# Substitutions in a minibinder against a Myroides protein

The target is a cyclic nucleotide-binding domain-containing protein from Myroides.

Target sequence: MADLIQELQDSLCLSKKDSLLASTYFKRVVYPKGTYLQEIGSPCNKLYFLVQGNIRIFNLVKAKEITQWISIPGYFVTNLSAWLFDYPNTWNLQALNEIVVYEITKTDYASLPQVISNWYQKERFFIGHCFLQMESRINQFLSLNSEERYLAFCKEHLFLFNEVPHQYIASLLGMTSETLSRLRNTRAKQ

Starting binder: GGIEVEFYDYDSDEEDLAAALSEPRILSDKDEDASITLAMKKGESAEQLADRVRAILKEKGWPRAKTKVYVHILLPASAKDQKAAFAPLAKEQ

Predicted starting complex, target first:
Amino acid sequence: MADLIQELQDSLCLSKKDSLLASTYFKRVVYPKGTYLQEIGSPCNKLYFLVQGNIRIFNLVKAKEITQWISIPGYFVTNLSAWLFDYPNTWNLQALNEIVVYEITKTDYASLPQVISNWYQKERFFIGHCFLQMESRINQFLSLNSEERYLAFCKEHLFLFNEVPHQYIASLLGMTSETLSRLRNTRAKQ
Amino acid sequence: GGIEVEFYDYDSDEEDLAAALSEPRILSDKDEDASITLAMKKGESAEQLADRVRAILKEKGWPRAKTKVYVHILLPASAKDQKAAFAPLAKEQ
């Protein structure tokens, strides 16, 4: 719970007291490897804070799995458009290993504006940060080649090679597993 | 199964939140782990608070074989040395 309280302070700029209050609406849950936390076409009724393990966010395009993101400990995750606008889920969220989360229901989340001052303003900043992360990802695909995307990934996320199947990292980077393997071999000599 | 206990030591700035949590916050869903969050009341002993937790567990029929119960206990900083009173909860069925 301490990690959740700290992240609420950091990401939403909540006071320590308000972060403690918000954290009391989250329930700790352990999910086994392979669990689908959310599925395309279903309603989104939970938001997760990841404490341990990894969650893959993906859809299917022409029968091919396309990895949108791989969530790591310390981050919130959900189907954001479904969460905000009541659309059906557009992504599958799947546990890649055994995961530990703190989760909040949509009903309990809807009560936070009534008990935390300026909740919507703070939520707006959090969503803005999520948008800036996606903006950065789009810019990398528009401006970098496969080797440059690999190097940028390794700078901040090298540890994921020890935690998740490399095929999902290749999909995240928009390259084949063969290309990723070649780039890893080339850089392993440096 | 089982029961896991976690503590939060609160300071004077958090006393009104702790007073509100004298009424336990209970979060559960079918076939998932459950959470109980509550604070020590003014004048309450750690053993009296542990008894309130036991009463909730009995009423709910917790813990169950395939799910855990996480008990989050808010203590005033002055009660930090009373945490040992809750060790039996983690050992109880």

All structures and binding effects here come from computation, not experiment, and may be mistaken.

1. What do R25E, D29S and A34E do to the starting binder? Its R25 rests on and hydrogen-bonds to target T24 and Y25, its D29 forms a salt bridge with target K46, and its A34 grazes target K27. Predicted affinity falls sharply, so the starting binder remains the working design. The mutant has no reliable bound structure. Losing the arginine's contacts and the salt bridge is a plausible cause, though the substitutions cannot be separated.

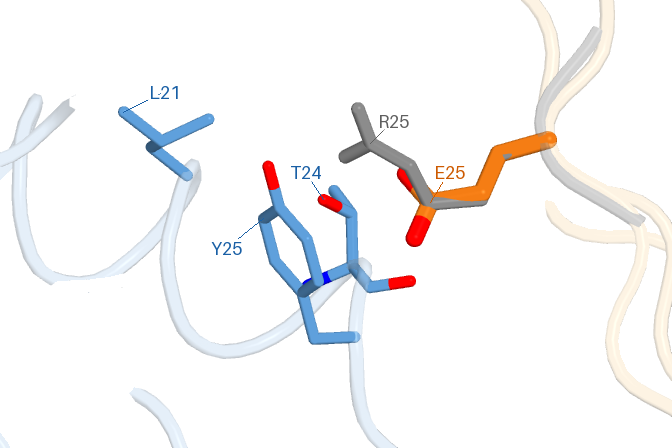
R25E overlaid on the earlier pose near target L21, T24 and Y25, with the old side chain gray, the new one orange and target residues blue. Here and below, any dashes link polar atoms that lie close in one sampled model; some don't hold up in repeat predictions, and the text doesn't count them.

2. How does the binder respond to L27Y and S28Y? Its strand residue L27 lies against target Y25, F26 and K27, while its loop residue S28 only brushes target K27. This mutant scores far below the working design and cannot be placed on the target with confidence. Adjacent tyrosines may be too bulky where leucine and serine fit.

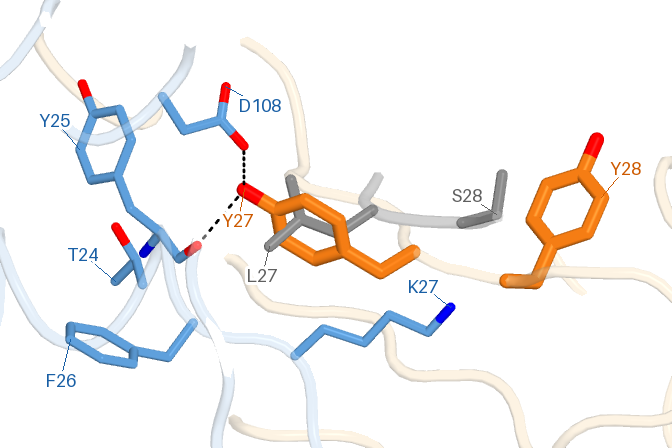
L27Y and S28Y with target T24, Y25, F26, K27 and D108.

3. What about D13F and L74K, at the edge of the interface? Binder D13, in a loop, just reaches target K17, and binder L74, on a strand, just reaches target L20. The calculation strongly disfavors the pair and finds no convincing binding mode. Such faint contacts do not explain the result, although removing an acid and adding a lysine may be costly near a lysine-bearing target helix.

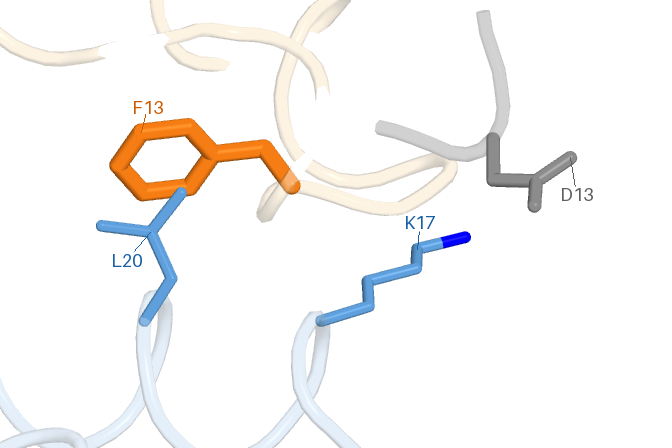
D13F overlaid on the earlier pose, with target K17 and L20.

4. Do D33N and Y70F make a difference? Binder D33 touches target V29 and makes hydrogen bonds involving the backbone with target K27 and V30, while binder Y70 leans on target R28. Predicted affinity rises, and this mutant becomes the working design. Binder N33 keeps the V29 and V30 contacts, and F70 stays on target R28. Elsewhere, binder H72 gains target Y102, binder D29 switches from target K46 to K27, and binder E32 loses its salt bridges. A neutral amide and a less polar ring may suit these partly nonpolar contacts, but neither is tested alone.

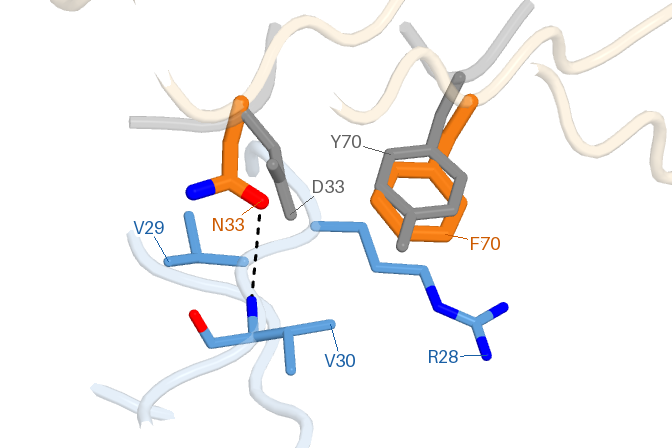
D33N and Y70F with target R28, V29 and V30.

5. What follows from L21Y and H72Y? Binder L21, on a helix, hardly meets target T24, and binder H72 sits against target M1 and Y102. By the model, the mutant is much less likely to bind, and it is set aside. Binder Y21 contacts and hydrogen-bonds to target T24, and binder Y72 touches target M1 and I5. Meanwhile, binder E14 loses target K17 and L20, so the larger rings may be accommodated at the expense of that loop.

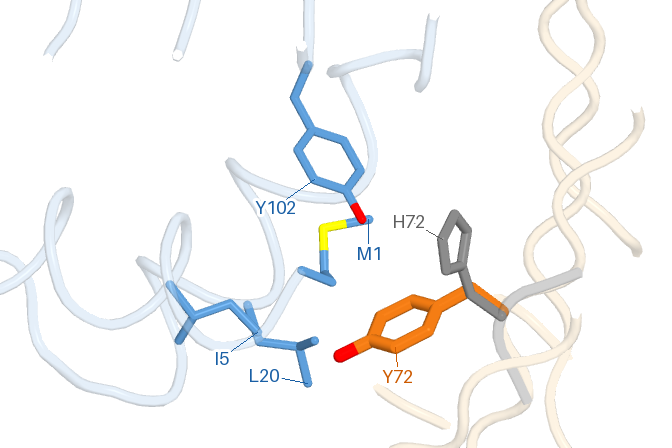
H72Y with target M1, I5, L20 and Y102.

6. How do I36L, F70Y and K83R fare together? Binder F70 lies on target R28, whereas binder I36 and K83 have no lasting contact with the target. The combination is predicted to diminish binding greatly. The restored Y70 adds a hydrogen bond to target R28, and the other new residues stay off the interface. Binder E14 loses target L20, and binder H72 loses target Y102. The hydroxyl may shift the fit, or the other substitutions may disturb the binder's fold.

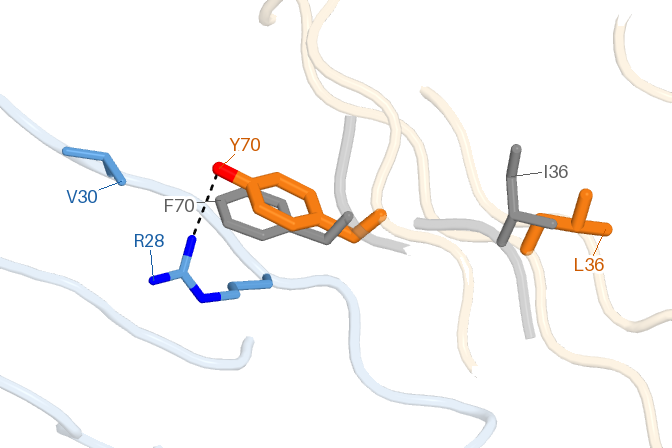
F70Y and I36L with target R28 and V30.

7. What happens with L17Q and L27S? Binder L17 nestles against target L20 and L21, and binder L27 against target Y25, F26 and K27. Predicted affinity drops steeply, and no dependable complex emerges. Both substitutions replace a hydrophobic side chain with a polar one, which probably leaves the target's nonpolar surface poorly covered.

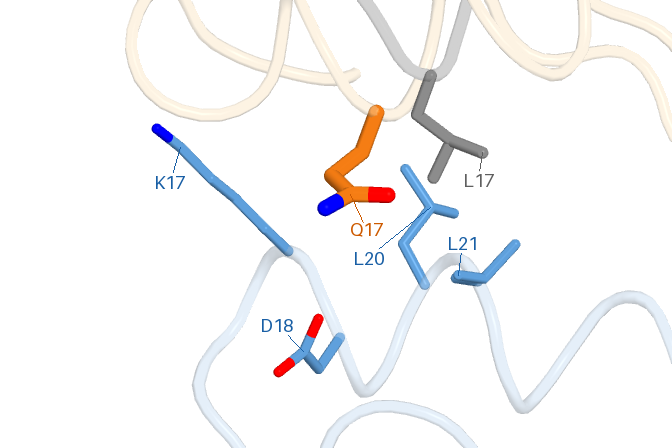
L17Q with target K17, D18, L20 and L21.

8. What is the effect of D11E, N33D and F70Y? Binder D11 pairs with the charge of target K16, binder N33 contacts target V29 and the V30 backbone, and binder F70 meets target R28. The mutant scores far below the working design. Binder E11 loses the salt bridge, D33 has only a backbone hydrogen bond to target K27, and Y70 hydrogen-bonds to target R28. Binder E14 also leaves target K17 and L20. A looser fit on both the target's helix and its strand may be responsible.

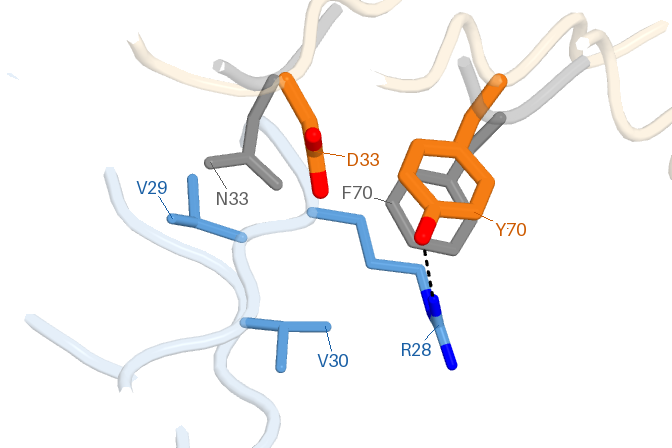
N33D and F70Y with target R28, V29 and V30.

9. Where do E6Y, L17I and H72W lead? Binder E6 hydrogen-bonds to target Y102, binder L17 touches target L20 and L21, and binder H72 touches target M1 and Y102. Predicted affinity is essentially unchanged, and the working design stays. The new Y6 lies on target R28, binder I17 keeps both leucines and adds target K17, and binder W72 keeps target M1. These sites seem to tolerate other side chains that pack well, although gains and losses could be cancelling.

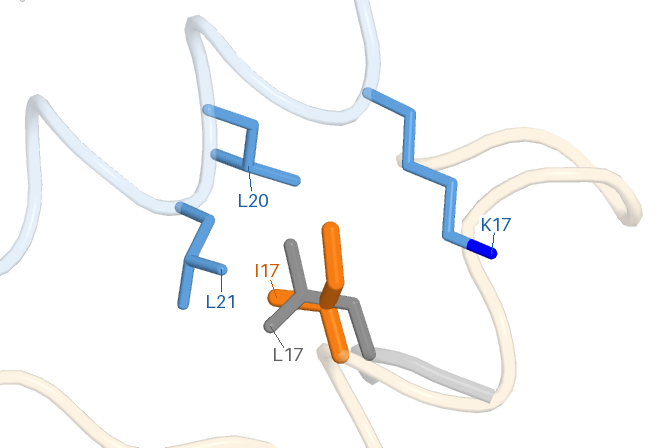
L17I with target K17, L20 and L21.

10. What if N33D and F70Y come with T67V? Binder N33 engages target V29 and V30, binder F70 rests on target R28, and binder T67 has no regular target partner. The calculation heavily disfavors this mutant. Binder D33 only skims target K27 and R28, binder Y70 again hydrogen-bonds to target R28, and V67 stays clear. Every return to Y70 so far has fared badly, which supports keeping F70, and probably N33, though other substitutions always come along.

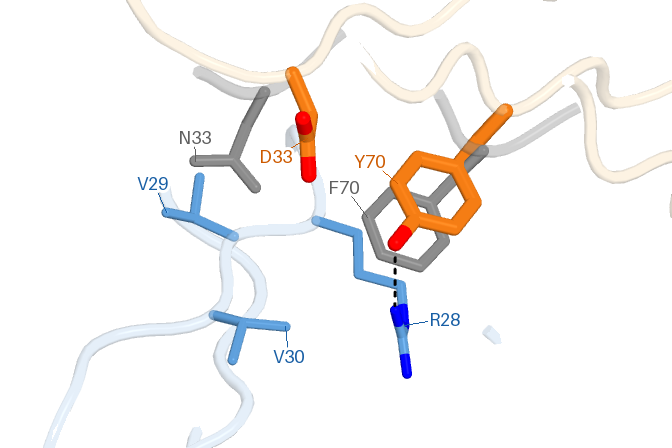
N33D and F70Y beside target R28, V29 and V30.

11. How do N33I and F70D compare with the working design? They replace the binder's amide at target V29 and V30 and its ring at target R28. The mutant scores far below it, with no trustworthy bound arrangement. Aspartate might be expected to pair with arginine, but a ring lying along R28 may matter more than an opposite charge. The branched isoleucine could also fit poorly.

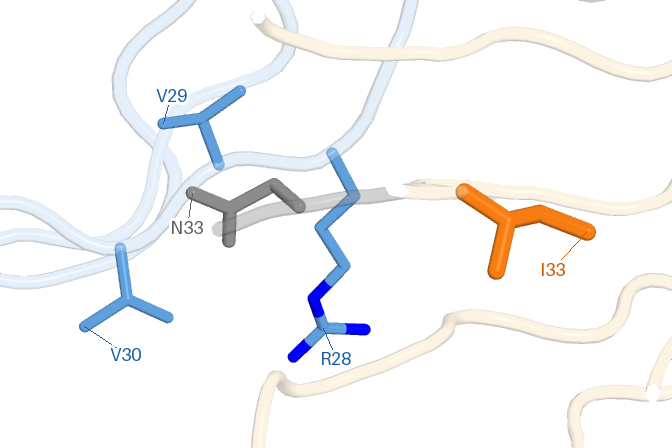
N33I overlaid on the earlier pose, with target R28, V29 and V30.

12. What comes of E6F, S28Q and S35W? Binder E6 hydrogen-bonds to target Y102, and binder S28 grazes target K27. Binder S35 sits against that lysine and hydrogen-bonds to the backbone of target R28. The model finds binding far less likely and settles on no clear placement. Since position 6 accepted a ring in mutant 9, suspicion falls on tryptophan crowding the serine's place beside the target backbone.

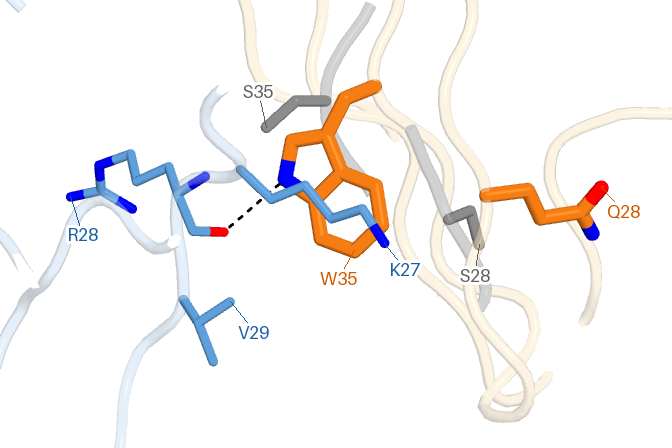
S35W and S28Q with target K27, R28 and V29.

13. What does E14L do alongside L21Y and H72Y? Binder E14 lies against target K17 and L20, binder L21 scarcely reaches target T24, and binder H72 contacts target M1 and Y102. The set is predicted to boost binding and becomes the working design. Binder L14 rests on target K16 and K17, binder Y21 hydrogen-bonds to target T24, and binder Y72 and F70 touch target M1. Only E14L separates this from mutant 5, so it makes the difference when these tyrosines are present. Leucine may hold the loop against the hydrocarbon stems of the lysines.

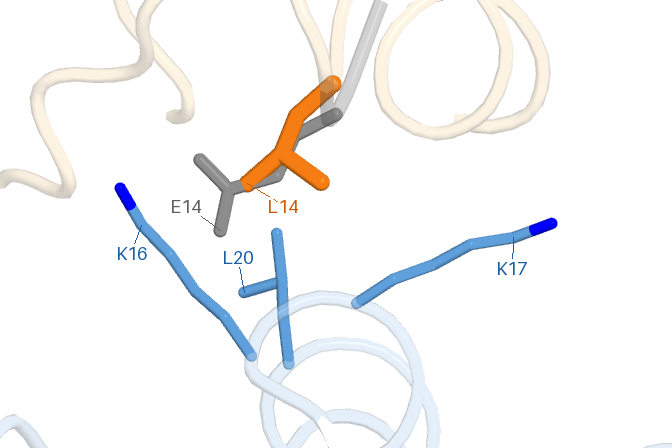
E14L with target K16, K17 and L20.

14. How do Y8D and D29E play out? Binder Y8 covers target I5 and L20, while binder D29 forms a salt bridge with target K27 near the like-charged target E103. Predicted affinity falls a long way, and the binding geometry becomes uncertain. Putting a charge in place of a ring on a hydrophobic patch is the likelier cause, though the longer glutamate could also meet more repulsion from E103.

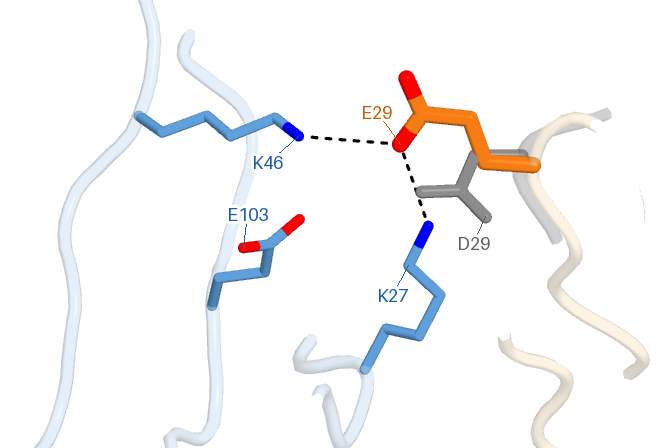
D29E with target K27, K46 and E103.

15. What results from R25E, S28A and D29K? Binder R25 lies along target T24 and Y25 and hydrogen-bonds to the T24 backbone. Binder S28 brushes target K27, the salt-bridge partner of binder D29. The mutant is strongly disfavored by the calculation, which yields no credible complex. As in mutant 1, the arginine and aspartate go together, so either loss could matter, and here the new lysine may also repel target K27.

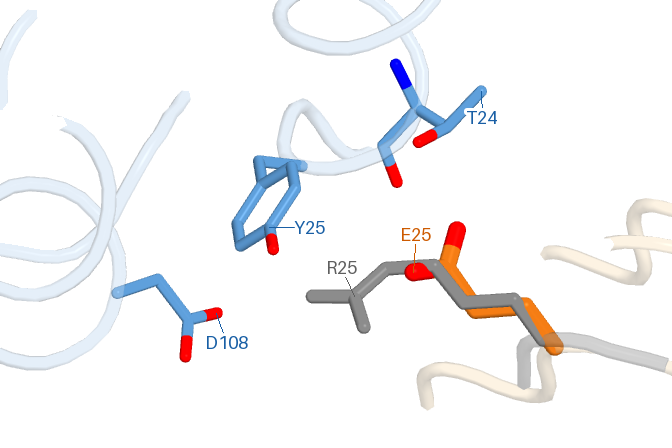
R25E overlaid on the earlier pose, with target T24, Y25 and D108.

16. What do T37Y and P63L bring? Binder T37, on a strand, touches target T24, and binder P63, in a loop, makes no consistent target contact. The mutant scores above the working design and replaces it. Binder Y37 spans target M1 and T24 and hydrogen-bonds to the backbone of target F26, while L63 stays off the interface. Binder E6 trades contacts at target M1 and A2 for a salt bridge with target R28, and binder D31 pairs with target K27. The tyrosine's reach is a likely explanation, but P63L may contribute.

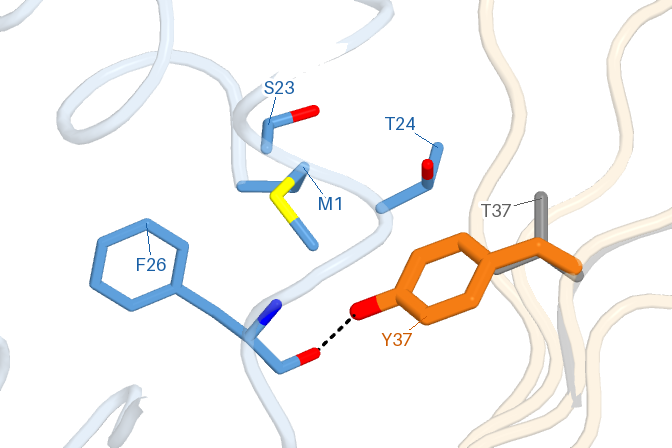
T37Y with target M1, S23, T24 and F26.

The best design overall is mutant 16, which carries E14L, L21Y, D33N, T37Y, P63L, Y70F and H72Y. Its predicted affinity is far above that of the starting binder, and its interface is modelled with confidence.

Final binder: GGIEVEFYDYDSDLEDLAAAYSEPRILSDKDENASIYLAMKKGESAEQLADRVRAILKEKGWLRAKTKVFVYILLPASAKDQKAAFAPLAKEQ

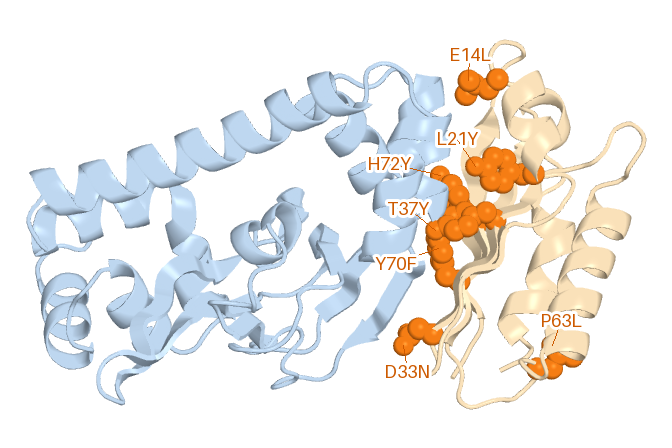
The whole final complex, with the target pale blue, the binder pale orange and side chains that differ from the start as orange spheres.

On the target's helices, the predictions favor hydrophobic and aromatic cover. Binder Y8 covers target I5 and L20, binder L14 lies on target K16 and K17, and leucine or perhaps isoleucine at binder position 17 meets target L20 and L21. Tyrosines at binder positions 21, 37 and 72 fill the region around target T24 and M1, with the Y21 and Y72 pair favored only alongside L14.

Toward the target's strand, the favored binder has R25 on target T24 and Y25, leucine at position 27, and aspartate at position 29 facing target K27 and K46. It also has a neutral N33 by target V29 and V30, a small S35 beside the target backbone, and F70 against target R28.

The predictions argue against making the binder's hydrophobic contacts polar, reversing its charges at positions 25 and 29, crowding positions 27, 28 and 35, or returning to D33 and Y70. Because these substitutions come in groups, each warning is firmer for the tested combination than for any single residue.